# Nanobody substitutions against a PIN domain-containing protein

The target is a PIN domain-containing protein from Sulfolobaceae.

Target sequence: MIVDTGVLIEYINEAGKYHEKVRKLIESSTSLFVTPITLSEVLYVSYRVYREAGLNDANDYAKEFVEWLSSKLKVTEINHEIVIKAGEIKKKYGIALPDCYVIATADYLKDKALFKKEKEIIQAPDRIRKELGDIITFIDEI

Starting nanobody, numbered sequentially along the chain: DVQLQESGGGLVQAGGSLRLSCAASGSISKYKMMGWWRQAPGKEREFVARIPSSGKTELADSVKGRFTISIDSAENTLALQMNRLKPEDTAVYYCFAFRFAIYWGQGTQVTVSS

Co-folded model of the target and the binder:
Amino acid sequence: MIVDTGVLIEYINEAGKYHEKVRKLIESSTSLFVTPITLSEVLYVSYRVYREAGLNDANDYAKEFVEWLSSKLKVTEINHEIVIKAGEIKKKYGIALPDCYVIATADYLKDKALFKKEKEIIQAPDRIRKELGDIITFIDEI
Amino acid sequence: DVQLQESGGGLVQAGGSLRLSCAASGSISKYKMMGWWRQAPGKEREFVARIPSSGKTELADSVKGRFTISIDSAENTLALQMNRLKPEDTAVYYCFAFRFAIYWGQGTQVTVSS
């Protein structure tokens, strides 16, 4: 599965609904993939989480988390086919570009894109479900 | 599940001492950092002390020379030795532990009477 930022941020969000499920998922032997773009997004989102929690060195801790994720997860390559597909998904659905890369990478690898919640990727989930249902899954469904 | 439990709070006269302890449900050797924050009534939570798994302990300026933070690996506990207590030290003291996620204890009340 190719995991999005929202799933990975549940790992650091102790109070999160999916914290324990995501912790077990990442710490297991399960083969999980992450895009380089998603890792960049995780860095600045985790930085904000740490800064708002009052941690000094919040950027260093965010870098450590991203480095650890890179050692636990398989970091995907971005090729020309994925770039084109991500752009087509952006054009058609208006999803945030990092999420378009998660979906495009899942399509290329013939795997699933794992998101936290439908509302995090689209305002109109019925259209996404109808047209992308074979590629997209949510943390509740696994 | 990570659980942190503070103990050792109470009422003490100014100039007195207290020792706070924080027990963790798992091995504390896993954490990158542990520490203490406090919250006085009507105020925001403020940093008190931290001890990283490697490197230098850090204390807030307001407690330097009076408070000492330590880890007891044999007891699997974090401690805060508080000496020369002042009324301004009156607060709820929270243990925290950090490795990617931040975990908070429930807090223990420290009251310093004049």

All structures and binding outcomes here are computed, and none has been measured.

## Round 1: F96L, A101L

Both substitutions lie in the binder's CDR3, where F96 has no steady target contact and A101 rests against target I12. In silico, the pair should lower affinity sharply.

The variant has no reliable pose. Leucine may be too bulky beside target I12, but its effect cannot be separated from that of F96L. The starting design remains the baseline.

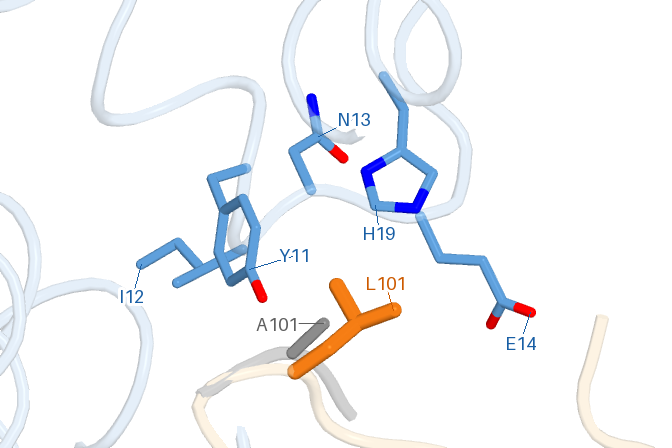
A101L is shown with the old side chain in gray, the new one in orange, and target Y11, I12, N13, E14 and H19 in blue. Throughout, dashed lines are the polar contacts of just the one model drawn; the description keeps to bonds found in a majority of the models.

## Round 2: K32R

K32, in the binder's CDR1, forms a salt bridge with target E64. After K32R, the binder is expected to gain affinity over the baseline.

R32 keeps the bridge and also lies against target Y61. Its flat guanidinium group probably suits a spot where a carboxylate sits beside an aromatic ring. K32R is carried forward.

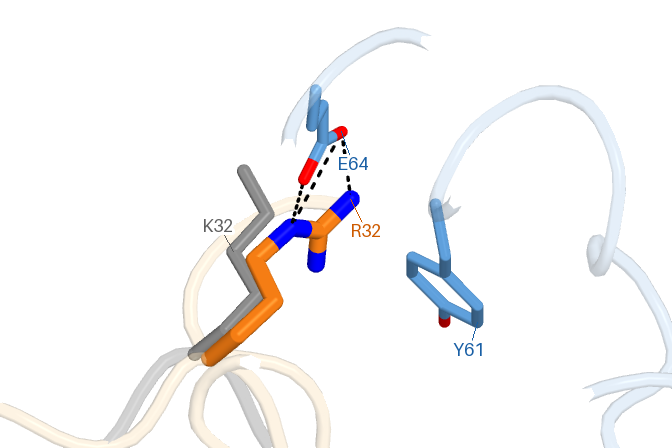
K32R is shown with target Y61 and E64.

## Round 3: A101T

The small side chain of CDR3 residue A101 touches target I12. With A101T in place, the binder roughly matches the baseline in predicted affinity.

T101 hydrogen-bonds to the backbone of target Y11 and touches target I12, E14 and H19, while binder F96 reaches target L55. However, binder Y103 loses its hydrogen bond and packing with target H19, so gains and losses may cancel. The baseline keeps alanine.

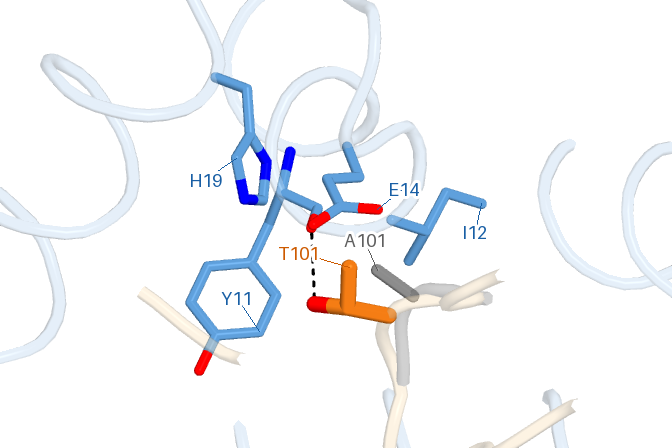
A101T is shown with target Y11, I12, E14 and H19.

## Round 4: R32K, F98L, F100D, Y103V

Binder R32 engages target Y61 and E64. In CDR3, F98 sits against target Y50, L55 and Y61, F100 against target Y11, F65 and W68, and Y103 against target E14 and H19. The computed effect of the four substitutions on binding is strongly unfavorable.

No dependable pose emerges. Placing a charged aspartate among aromatic rings is plausibly costly, though any of the four could contribute. None is kept.

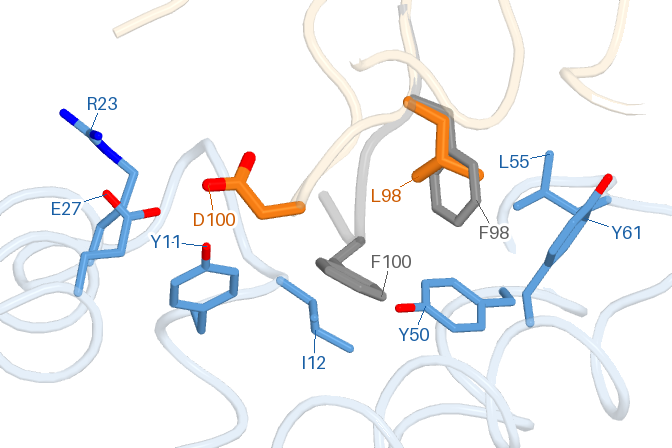
F100D and F98L are laid onto the earlier design's pose, with target residues including Y11, Y50, L55 and Y61.

## Round 5: F98L, A101T

Binder F98 contacts target Y50, L55 and Y61, and binder A101 contacts target I12. For F98L with A101T, the prediction is that binding worsens greatly.

L98 keeps the same partners, and T101 bonds to the backbone of target Y11. Binder I102 gains a backbone hydrogen bond with target I12 but leaves target L55. Binder Y103 loses target H19, and binder D1 approaches the like-charged target E14. Since A101T alone is about neutral, suspicion falls on F98L. The baseline stands.

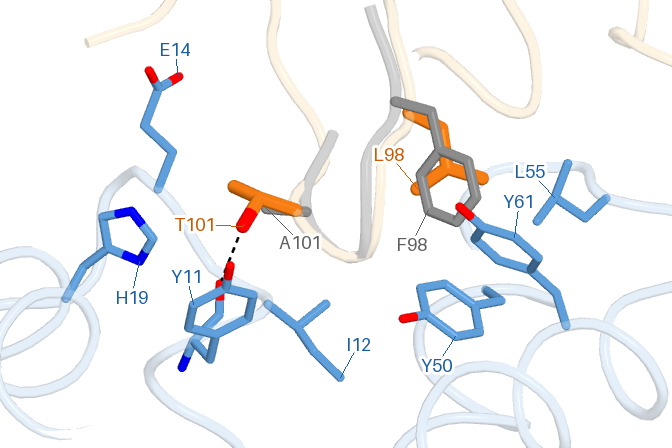
A101T and F98L are shown with target residues including Y11, H19, Y50, L55 and Y61.

## Round 6: F98L

This substitution alone replaces the binder ring lying against target Y50, L55 and Y61. In silico, F98L should reduce affinity substantially.

Leucine still reaches all three, while binder M33 gains target L55 and binder Y103 stops packing against target H19. In this baseline, the smaller, nonaromatic side chain probably fits less snugly against the target's tyrosines. F98 stays.

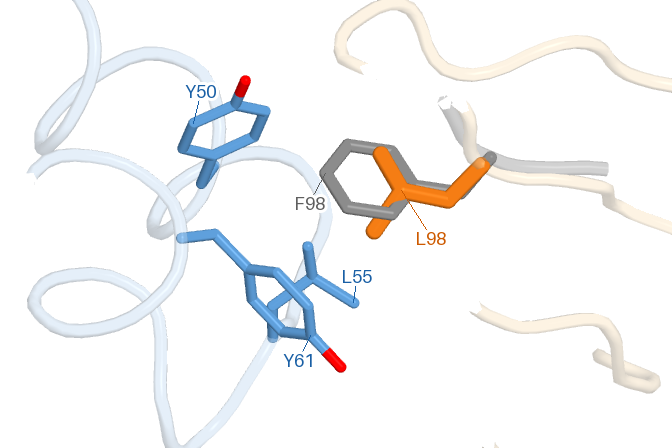
F98L is shown with target Y50, L55 and Y61.

## Round 7: F98I, F100L

Binder F98 meets target Y50, L55 and Y61, while binder F100 meets target Y11, F65 and W68. After both substitutions, the binder is predicted to show a large loss in affinity relative to the baseline.

The variant cannot be placed with confidence. Removing both rings may leave CDR3 with too little surface to settle on these largely aromatic patches. The pair is dropped.

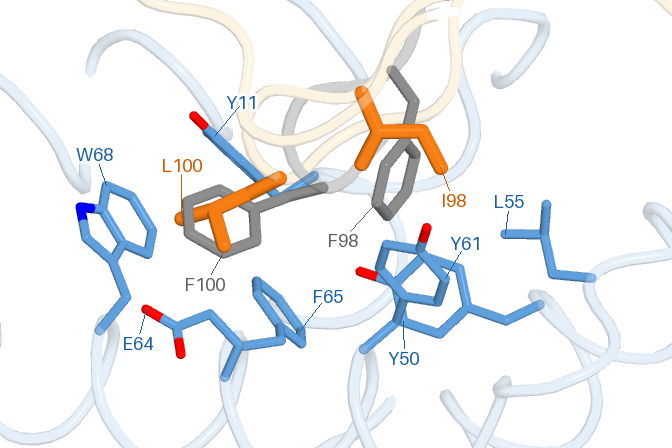
F100L and F98I are shown with target Y11, Y50, L55, Y61, E64, F65 and W68.

## Round 8: F98I

Only binder F98 changes, again at its site against target Y50, L55 and Y61. With F98I in place, the binder falls far below the baseline in modelled affinity.

I98 retains target L55 and Y61 but misses target Y50. Binder I102 loses target L55, and binder Y103 loses target H19. New contacts from binder M33, W37 and R50 apparently do not compensate. A short, β-branched side chain seems unable to span the patch, and F98 is retained.

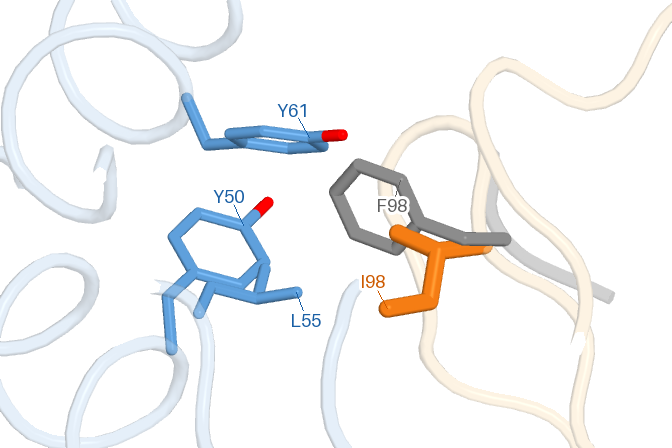
F98I is shown with target Y50, L55 and Y61.

## Round 9: R32I

Binder R32 leans on target Y61 and pairs with the charge of target E64. The predicted effect of R32I on binding is highly unfavorable.

I32 only grazes those residues. Shorter and uncharged, it gives up the salt bridge and most of the packing, which likely explains the drop. Arginine stays.

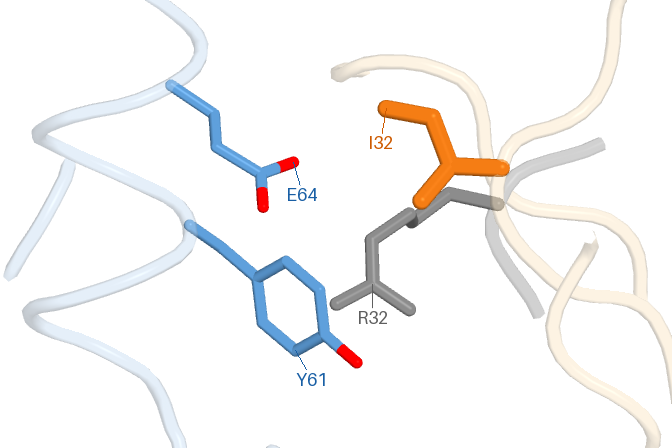
R32I is shown with target Y61 and E64.

## Round 10: R99Y

R99, in the binder's CDR3, hydrogen-bonds to target Y11. For R99Y, the computed consequence is that binding weakens markedly.

Y99 finds no lasting target contact, and binder Y103 no longer packs against target H19. Tyrosine can donate a hydrogen bond, but its rigid ring probably cannot reach where the flexible arginine does. The baseline keeps R99.

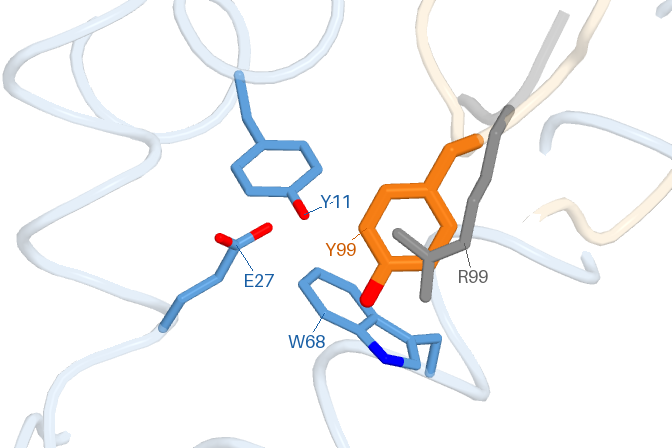
R99Y is shown with target Y11, E27 and W68.

## Round 11: F100I

Binder F100 nestles among target Y11, F65 and W68, and its backbone hydrogen-bonds to target Y50. In silico, F100I should cost a great deal of affinity.

I100 preserves these contacts, so they alone do not explain the result. Elsewhere, binder W37 and R50 gain contacts, while binder M33, I102 and Y103 each lose one. This suggests that the binder shifts when the broad ring is removed. The substitution is discarded.

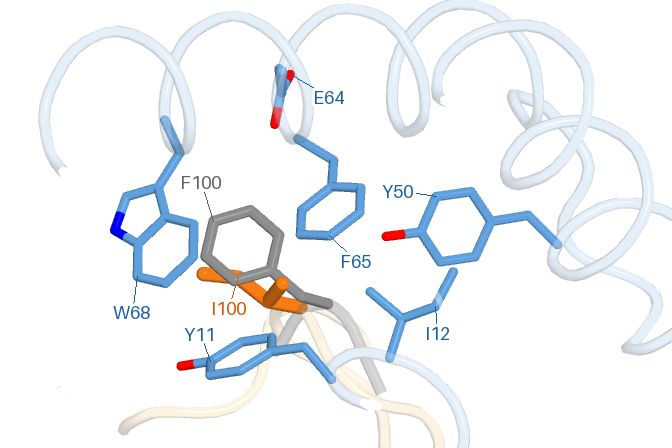
F100I is shown with target Y11, I12, Y50, E64, F65 and W68.

## Round 12: P52D, F98L, F100Y, A101T

P52, in the binder's CDR2, has no steady target contact. In CDR3, F98 touches target Y50, L55 and Y61, F100 touches target Y11, F65 and W68, and A101 touches target I12. After these substitutions, the binder is expected to show higher affinity than the baseline.

Y100 keeps the aromatic contacts and adds target E64. T101 bonds to the backbone of target Y11 and touches target E14 and H19. L98 holds target Y50 and Y61, while binder F96 and framework W37 now cover target L55. D52 has no regular partner, but binder R50 forms a salt bridge with target D57. Binder M33 loses target Y61.

F98L, damaging alone, is thus tolerated here, perhaps because other residues take over the packing around target L55. No single substitution can be credited, and all four enter the baseline.

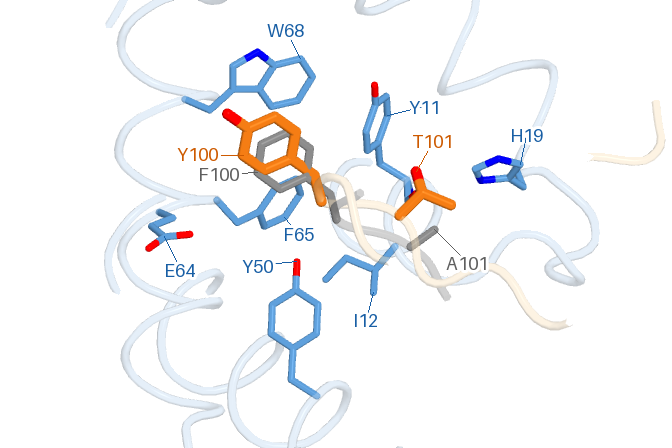
F100Y and A101T are shown with target Y11, I12, H19, Y50, E64, F65 and W68.

## Round 13: R50Y, F96V, L98F, I102T

Binder R50, in CDR2, bridges to target D57 and hydrogen-bonds to target Y61. In CDR3, F96 touches target L55, L98 touches target Y50 and Y61, and I102 touches target I12 and Y50. With the four substitutions in place, the binder is predicted to underperform the baseline by a wide margin.

The pose is too uncertain to read. Losing a charge pair and two hydrophobic side chains could be responsible, and the return to F98 cannot be judged separately. The baseline is unchanged.

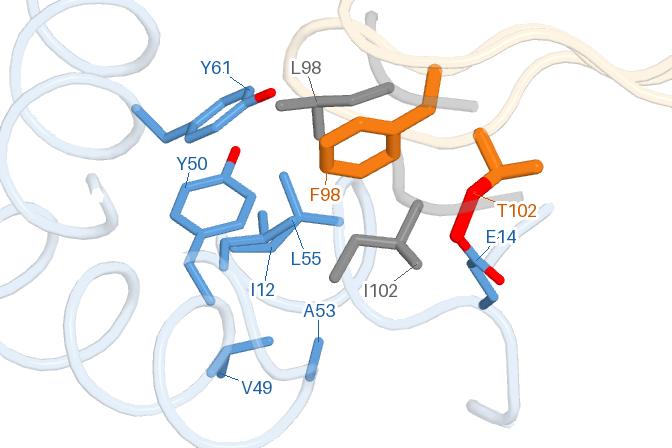
I102T and L98F are shown with target residues including I12, Y50, L55 and Y61.

## Round 14: R32M, T101G

Binder R32 contacts target Y61 and bridges to target E64. Binder T101 bonds to the backbone of target Y11 and touches target E14 and H19. The modelled effect of this pair on binding is very unfavorable.

M32 preserves the packing without the salt bridge, and G101 merely brushes target Y11 and I12. Binder I102 also stops packing against target I12. The lost polar interactions probably matter, and glycine may loosen the loop. Neither substitution is kept.

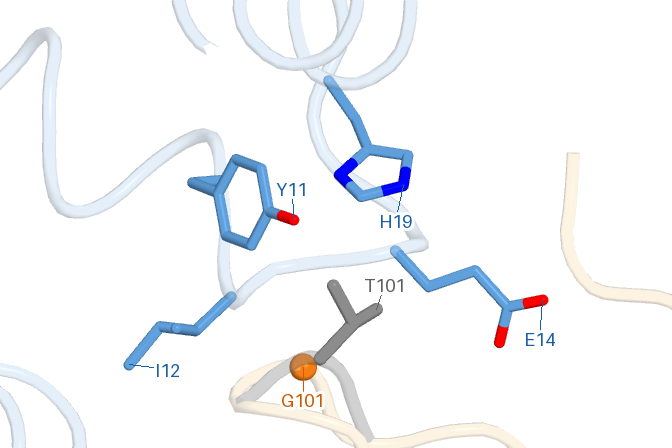
T101G is shown with target Y11, I12, E14 and H19.

## Round 15: R32K, I102L

Binder R32 engages target Y61 and E64. Binder I102 lies against target I12 and Y50, sharing a backbone hydrogen bond with the former. For these two substitutions, the prediction is that binding deteriorates steeply.

L102 keeps those contacts and adds target A53, but K32 hardly reaches its partners. Binder W37 loses target L55, and binder R50 loses its hydrogen bond to target Y61. Together with round 2, this points toward lysine, although I102L may share the cost. The baseline holds.

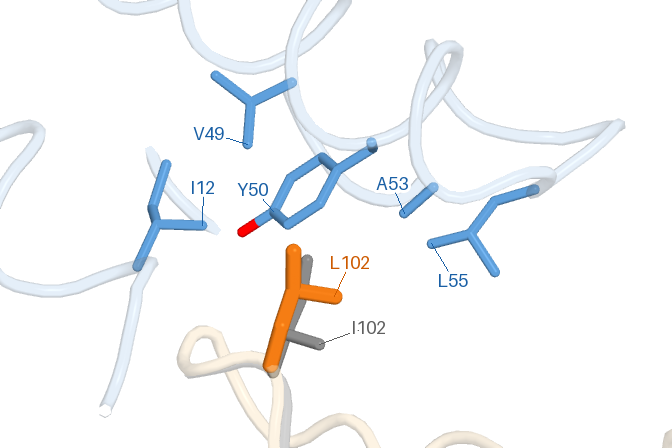
I102L is shown with target I12, V49, Y50, A53 and L55.

## Round 16: M33L, T57I

Binder M33, in CDR1, only skims target L55 and Y61, and binder T57, in CDR2, has no steady contact. In silico, M33L with T57I should raise affinity.

L33 settles against target Y61, while I57 still lacks a consistent partner. Closer packing by leucine is a plausible reason, but an indirect contribution from T57I cannot be excluded. Both are carried forward.

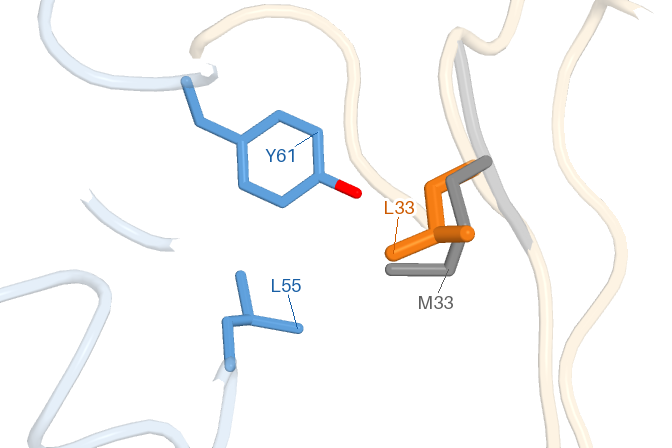
M33L is shown with target L55 and Y61.

## The resulting design

The best design overall carries K32R, M33L, P52D, T57I, F98L, F100Y and A101T. It is predicted to bind far better than the starting nanobody, with a confidently modelled interface.

Final sequence: DVQLQESGGGLVQAGGSLRLSCAASGSISKYRLMGWWRQAPGKEREFVARIDSSGKIELADSVKGRFTISIDSAENTLALQMNRLKPEDTAVYYCFALRYTIYWGQGTQVTVSS

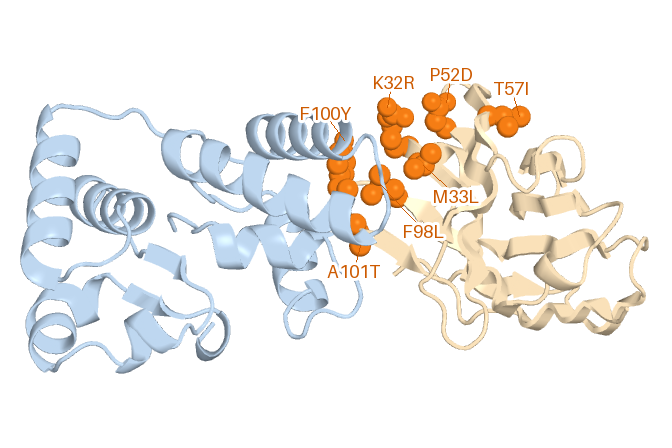
The final complex is shown with the target in pale blue, the binder in pale orange, and side chains that differ from the start as orange spheres.

## What this target wants from a binder

The predictions favor a largely hydrophobic CDR3 with an aromatic ring at binder position 100, facing target Y11, F65 and W68. Position 98 prefers phenylalanine against target Y50 and Y61 in single substitutions, and leucine succeeds only alongside P52D, F100Y and A101T. Position 101 accepts alanine or threonine, the latter bonding to the target backbone. Binder L33, W37, F96 and I102 supply the surrounding packing.

Arginines provide the favored polar anchors: binder R32 with target E64 and Y61, binder R99 with target Y11, and, less directly tested, binder R50 with target D57.

The predictions argue against isoleucine at binder positions 32, 98 or 100, and tyrosine at 99. Aspartate at 100 and leucine or glycine at 101 are suspect, though tested only in combinations. Keeping the same contact partners does not guarantee the same predicted affinity, so each side chain is best judged together with its neighbors.